Student: How does a nanobody grip a site where acidic side chains crowd around a few hydrophobic ones? Covering a carboxylate strips away its water, and something must pay for that.

The target is an orphan protein, or possibly one domain of it: MELNELSIKLASFETEGANFESFLIANPGEQDVLQVIVDENDELPIFVTQTQEQLLCISYLFDEDEVKPELRNELNETLLRLNVPIPLSAFAKIDNKYAIFGALSVNSSLDDITHELVTLADNAIDALEAVTMYLND

The starting nanobody is: QVQLVESGGGLVQAEGSLRLSCLVSGDSSGFLFMGWYRQAPGKQREFVARIRRSSVTDYADSVRGRFTISKDNSKKTLYLQMGSLQPEDTAVYYCRLQMREVYWGQGTQVTVSS

Folding the sequences together gives this model.
Amino acid sequence: MELNELSIKLASFETEGANFESFLIANPGEQDVLQVIVDENDELPIFVTQTQEQLLCISYLFDEDEVKPELRNELNETLLRLNVPIPLSAFAKIDNKYAIFGALSVNSSLDDITHELVTLADNAIDALEAVTMYLND
Amino acid sequence: QVQLVESGGGLVQAEGSLRLSCLVSGDSSGFLFMGWYRQAPGKQREFVARIRRSSVTDYADSVRGRFTISKDNSKKTLYLQMGSLQPEDTAVYYCRLQMREVYWGQGTQVTVSS
């Protein structure tokens, strides 16, 4: 499914009781990105990109320099241990940012994509709540 | 229940300054983000500024360098210091607080005359 087609379908989607807003970000010479806001989670947008193999959904949580330096190793260990029990999402570092992400087949249905987006949005909020102790004041 | 009450809006001349306040009542100790949004007549509500629990801030490009967001946890108050105000800054300004749920204030009118 093309990202502009996904954007149109999300605008009218009402499954799972969620509302979506989306904005296509066209980058000259780079991959297009669809920014998705689930419900009123404006502060934790999801960025959707597409490769030949997958739809990749990414929510950025915080920068590396927001982490208490003395707790960084403990934070990283905790996030690695959470990658299995957290449903449909996993933690990563992307450049200098901590992120939570999910990946889907490019052949995923709209129902699968919307379920991933809702789950990822909830997981991003839960992750921020769970790791507050590791972040600078 | 968390409640947000904005104050400090009003009429100001171009190039003037204004400070908005948002008083938070209820238990907000678990907040993730606080911020300011604005809505001009006939336009959609737009992001102005946010502050994270970690005190990291972010601004819309249109206000960067002119506006400063800050918080005072002891007073449970969020501030927006607005400088170099222009007529295009005229809008209703809303305070937003996010925990698991999102809370909005009722808004305060800012009018910048030329």

Tutor: All structures and binding effects here are a model's predictions, presumably reasonable but unmeasured. Residues are numbered sequentially along each chain, without an antibody scheme. Every substitution is in the binder, and each trial is compared with the best design so far, the reference.

Student: Is binding lower or higher after F33→Y in CDR1, with R50→K and S55→R in CDR2?

Tutor: Far lower, in the prediction. Originally F33 rests against the target's E43, L44 and L128, R50 forms a salt bridge with E43, and S55 grazes D137. The variant has no reliable pose, and the three effects can't be separated. The start remains the reference.

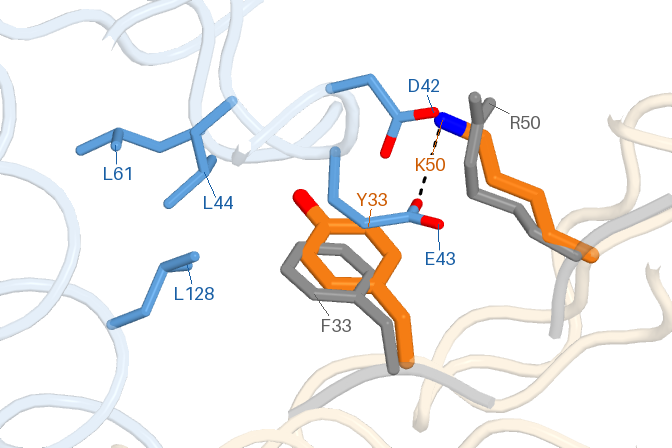
F33→Y and R50→K, with old side chains gray, new ones orange, and target D42, E43, L44, L61 and L128 blue. The close-ups each come from a single predicted structure, whose polar contacts are dashed; the description keeps to bonds found in a majority of the models.

Student: Would R100→Q in CDR3 be a gain or a loss?

Tutor: A large predicted loss. R100 forms salt bridges with D126 and E129 on a target helix. With glutamine, no convincing complex emerges, probably because a neutral amide can't replace that charge pairing.

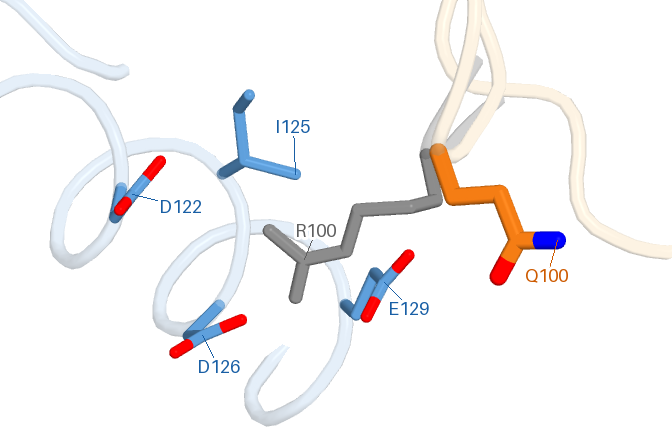
R100→Q laid onto the reference pose, near target D126 and E129.

Student: Would S54→T in CDR2 bind better or worse than the reference?

Tutor: Better, as modelled, and it becomes the reference. Threonine keeps serine's hydrogen bond to target E66 and adds packing against E66 and L135, although binder R53 loses its packing against T132. The extra methyl group plausibly fills space while the hydroxyl keeps its job.

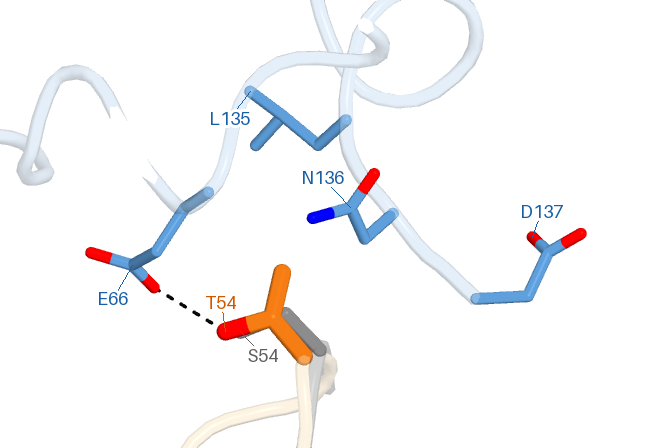
S54→T beside target E66, L135, N136 and D137.

Student: Is binding lower or higher after F31→M in CDR1, with Q98→R and E101→R in CDR3?

Tutor: Much higher, by prediction, so all three carry forward. Q98 hydrogen-bonds to target N41, whereas R98 bonds to the backbone of E40 and lies against E43, forming a salt bridge. Meanwhile binder R50 shifts its salt bridge from E43 to D42, and framework Y37 loses its hydrogen bond to E43. Positions 31 and 101 make no lasting contact before or after. R98 is thus the likeliest contributor, but this trial doesn't isolate it.

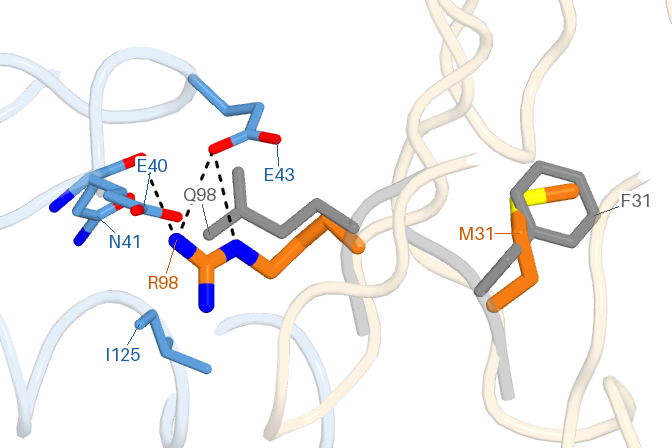
Q98→R and F31→M, with target E40, N41, E43 and I125.

Student: Would R52→I in CDR2 plus V102→A in CDR3 be a gain or a loss?

Tutor: A heavy computed loss. In the reference, R52 hydrogen-bonds to the target's L61 backbone and pairs with E66, while V102 only brushes E40. The variant can't be placed with confidence. Isoleucine can make neither of arginine's bonds, so it is the stronger suspect.

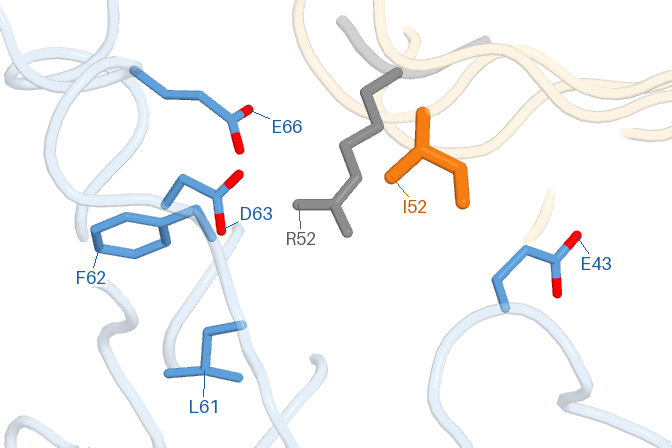
R52→I near target L61, F62, D63 and E66.

Student: Would F33→Y alone bind better or worse than the reference?

Tutor: Neither; predicted binding is about the same, and F33 stays. The pose changes, however: phenylalanine meets target E43, L44 and L128, while tyrosine meets I125 and E129. Similar outcomes can conceal different interfaces.

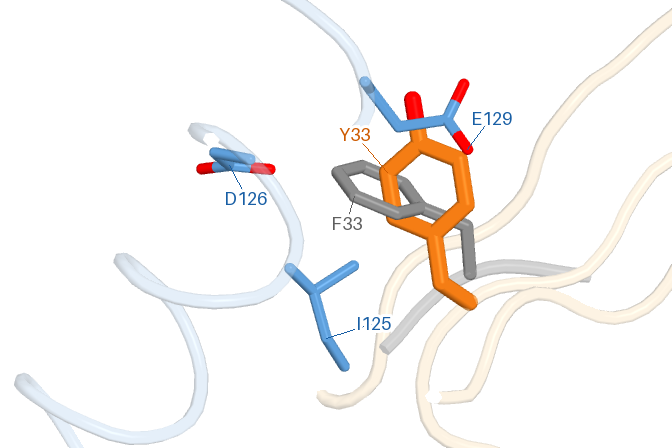
F33→Y with the old binder laid onto the new pose, near target I125, D126 and E129.

Student: Is binding lower or higher after F33→L together with R96→Q in CDR3?

Tutor: It is expected to be far lower. R96 bonds to the target's E40 backbone and pairs with D42 and E43. In the variant's altered pose, Q96 has no stable partner, and L33 touches I125 instead of phenylalanine's patch. Losing charge beside the acidic loop probably hurts, though losing the ring may too.

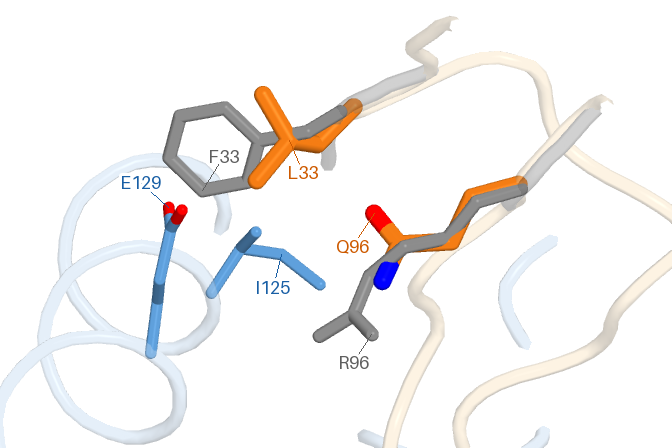
F33→L and R96→Q with the old binder laid onto the new pose, near target I125 and E129.

Student: Would R52→Y be a gain or a loss?

Tutor: A large loss, as computed, leaving no dependable pose. This time the effect belongs to position 52 alone. Tyrosine can donate a hydrogen bond but, like isoleucine, lacks the charged group that seems suited to linking target E66 and the L61 backbone.

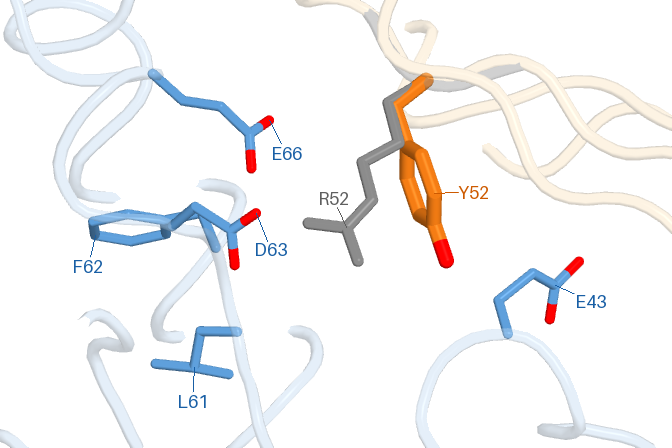
R52→Y laid onto the reference pose, near target L61, F62, D63 and E66.

Student: Would R53→L in CDR2 bind better or worse?

Tutor: About the same, in the prediction, so the reference stands. Both side chains lean on target T132, suggesting that this contact needs no charge. Elsewhere, binder R98 gains a hydrogen bond to N41, and R100 stops packing against E129.

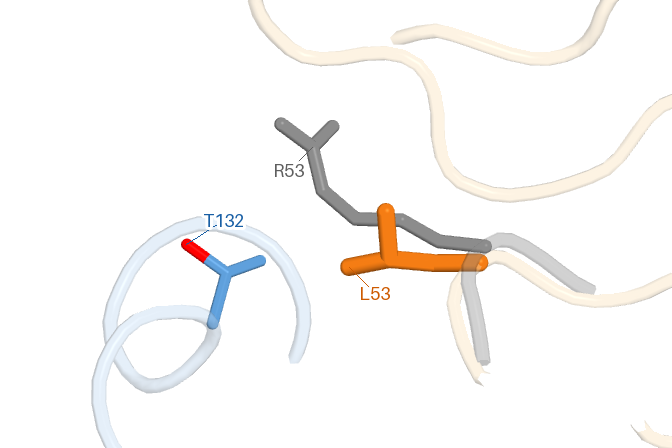
R53→L beside target T132.

Student: Is binding lower or higher after R50→K with R96→D?

Tutor: Much lower, as modelled, with no trustworthy pose. Both arginines engage target D42 and E43. Aspartate would bring negative charge to those carboxylates, so repulsion is a reasonable inference. Lysine's share of the loss is unknown.

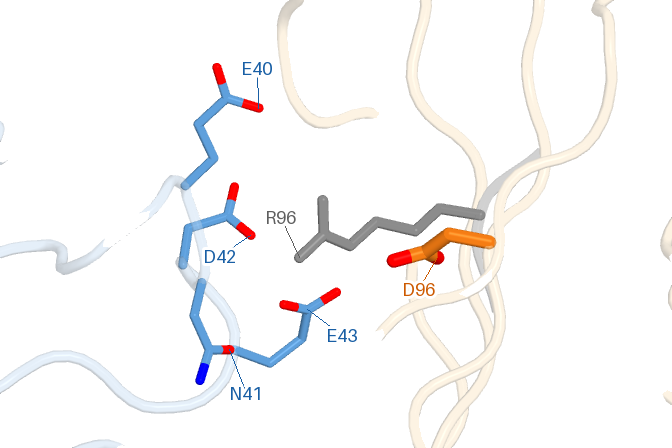
R96→D at the target loop of E40, N41, D42 and E43.

Student: Would R98→N, R100→M and V102→Y, all in CDR3, be a gain or a loss?

Tutor: A steep predicted loss. N98 hydrogen-bonds to target E43, M100 rests on E129, and Y102 trades valine's faint touch on E40 for a hydrogen bond to N41. But the arginines' salt bridges to E43, D126 and E129 are gone, and neutral contacts apparently don't compensate.

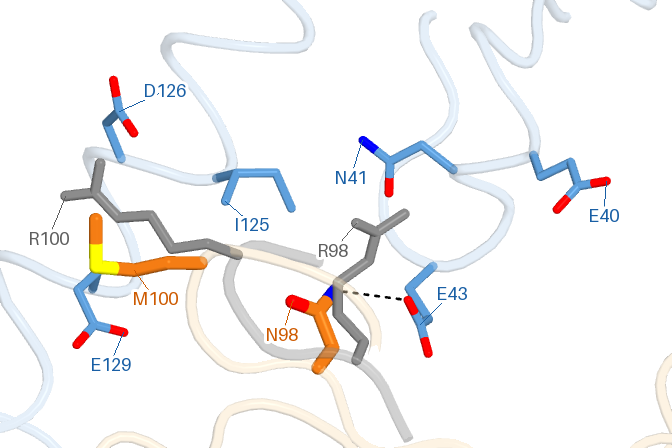
R100→M and R98→N, with target N41, E43, D126 and E129.

Student: Would R98→F bind better or worse than the reference?

Tutor: Far worse, by prediction, and its placement is uncertain. A phenyl ring might pack, but it can supply neither arginine's hydrogen bond to the target's E40 backbone nor its salt bridge with E43. That supports R98's importance in the reference.

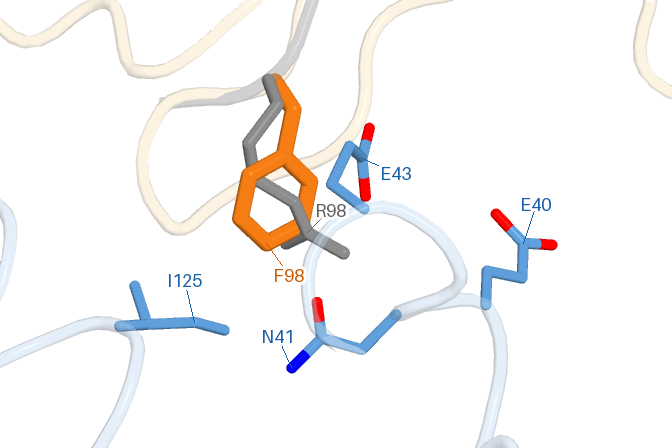
R98→F laid onto the reference pose, near target E40, N41 and E43.

Student: Is binding lower or higher after L32→Y in CDR1 with R98→K?

Tutor: Far lower, as computed, without a credible pose. L32 sits against target L128 and E129, where tyrosine may be too bulky. Lysine keeps the charge at 98 but lacks arginine's flat, branched array of hydrogen-bond donors. Either substitution, or both, could be responsible.

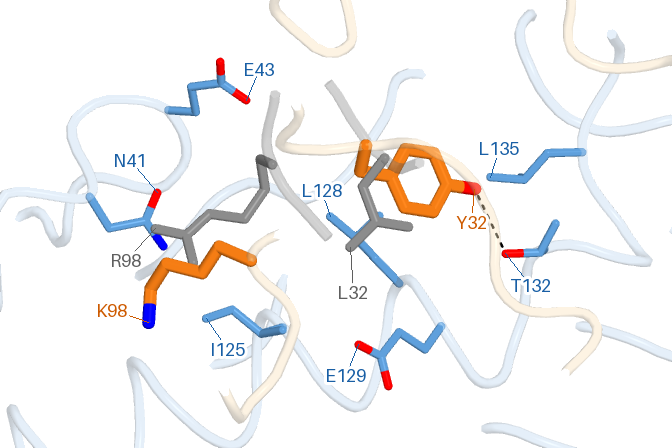
L32→Y and R98→K, with target N41, E43, L128 and E129.

Student: Would R50→E, R52→K and V102→K be a gain or a loss?

Tutor: A major predicted loss, with no clear pose to inspect. Glutamate at 50 could repel the target's D42 and E43, and lysine at 52 may not span L61 and E66. V102 hardly reaches the target in the reference, though its substitution can't be excluded as a cause.

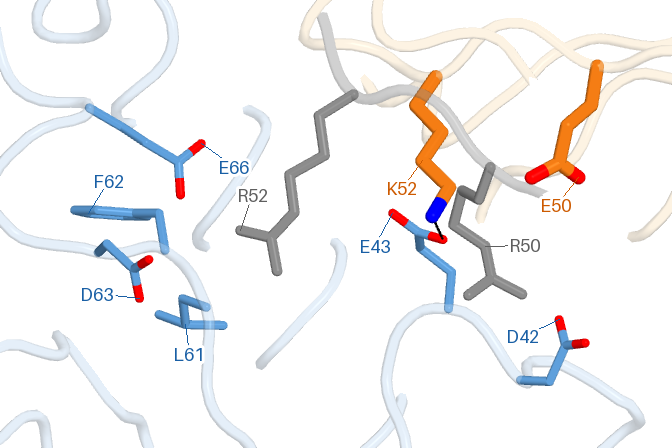
R52→K and R50→E, with target D42, E43, L61 and E66.

Student: Would S28→I in CDR1 with R53→L bind better or worse?

Tutor: Better, in the prediction, and both are kept. Position 28 has no persistent contact either way, and L53 only skims target T132, L135, N136 and D137. Binder R98 again gains its bond to N41, while R100 loses packing against E129. Since R53→L alone changes little, S28→I appears to help, by itself or in combination, but the contacts don't explain how.

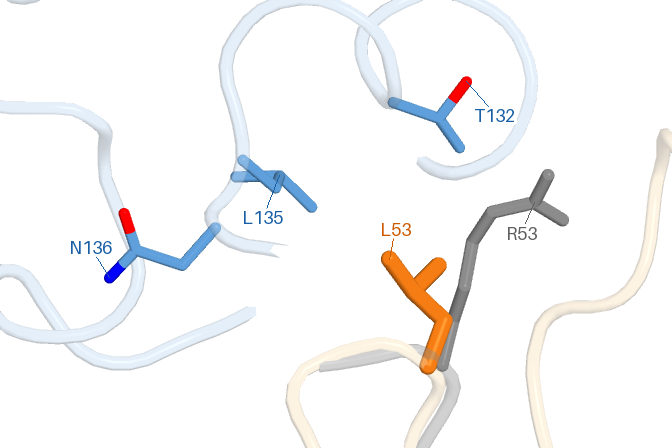
R53→L near target T132, L135 and N136.

Student: Which design is best overall?

Tutor: The one carrying S28→I, F31→M, R53→L, S54→T, Q98→R and E101→R. It is predicted to bind far better than the start, with a confidently modelled interface.

Its sequence is: QVQLVESGGGLVQAEGSLRLSCLVSGDISGMLFMGWYRQAPGKQREFVARIRLTSVTDYADSVRGRFTISKDNSKKTLYLQMGSLQPEDTAVYYCRLRMRRVYWGQGTQVTVSS

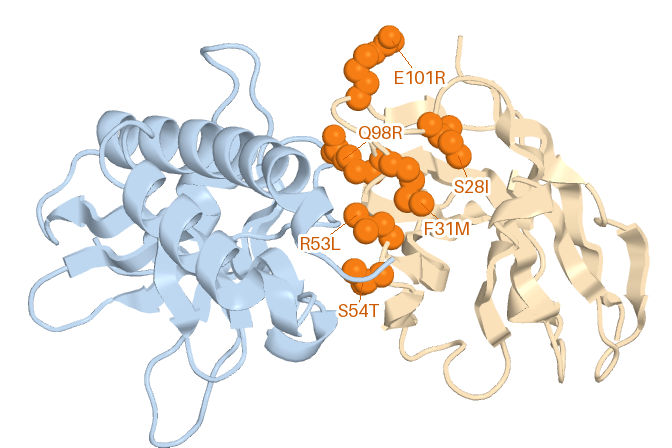
The final complex, with the target pale blue, the binder pale orange and side chains that differ from the start as orange spheres.

Student: So what does this target want from a binder?

Tutor: The predictions favor arginines placed against its carboxylates. Binder R50, R96 and R98 engage the target loop from E40 to E43, helped by framework Y37 at D42. R52 links target E66 with the L61 backbone, and R100 pairs with D126. Single substitutions support arginine at 52, 98 and 100, while the evidence at 50 and 96 comes from combinations. Lysine appears only in combinations that fare poorly, so it remains unproven as a replacement.

They also favor hydrophobic packing between those charges: binder L32 against target L128 and E129, and an aromatic ring at 33, where phenylalanine covers E43, L44 and L128. At 54, threonine offers both a hydroxyl for target E66 and packing against L135. Position 53 accepts leucine, so not every arginine is needed.

What the predictions discourage is neutralizing or reversing the salt-bridging charges, even when the replacement can still pack or form a hydrogen bond.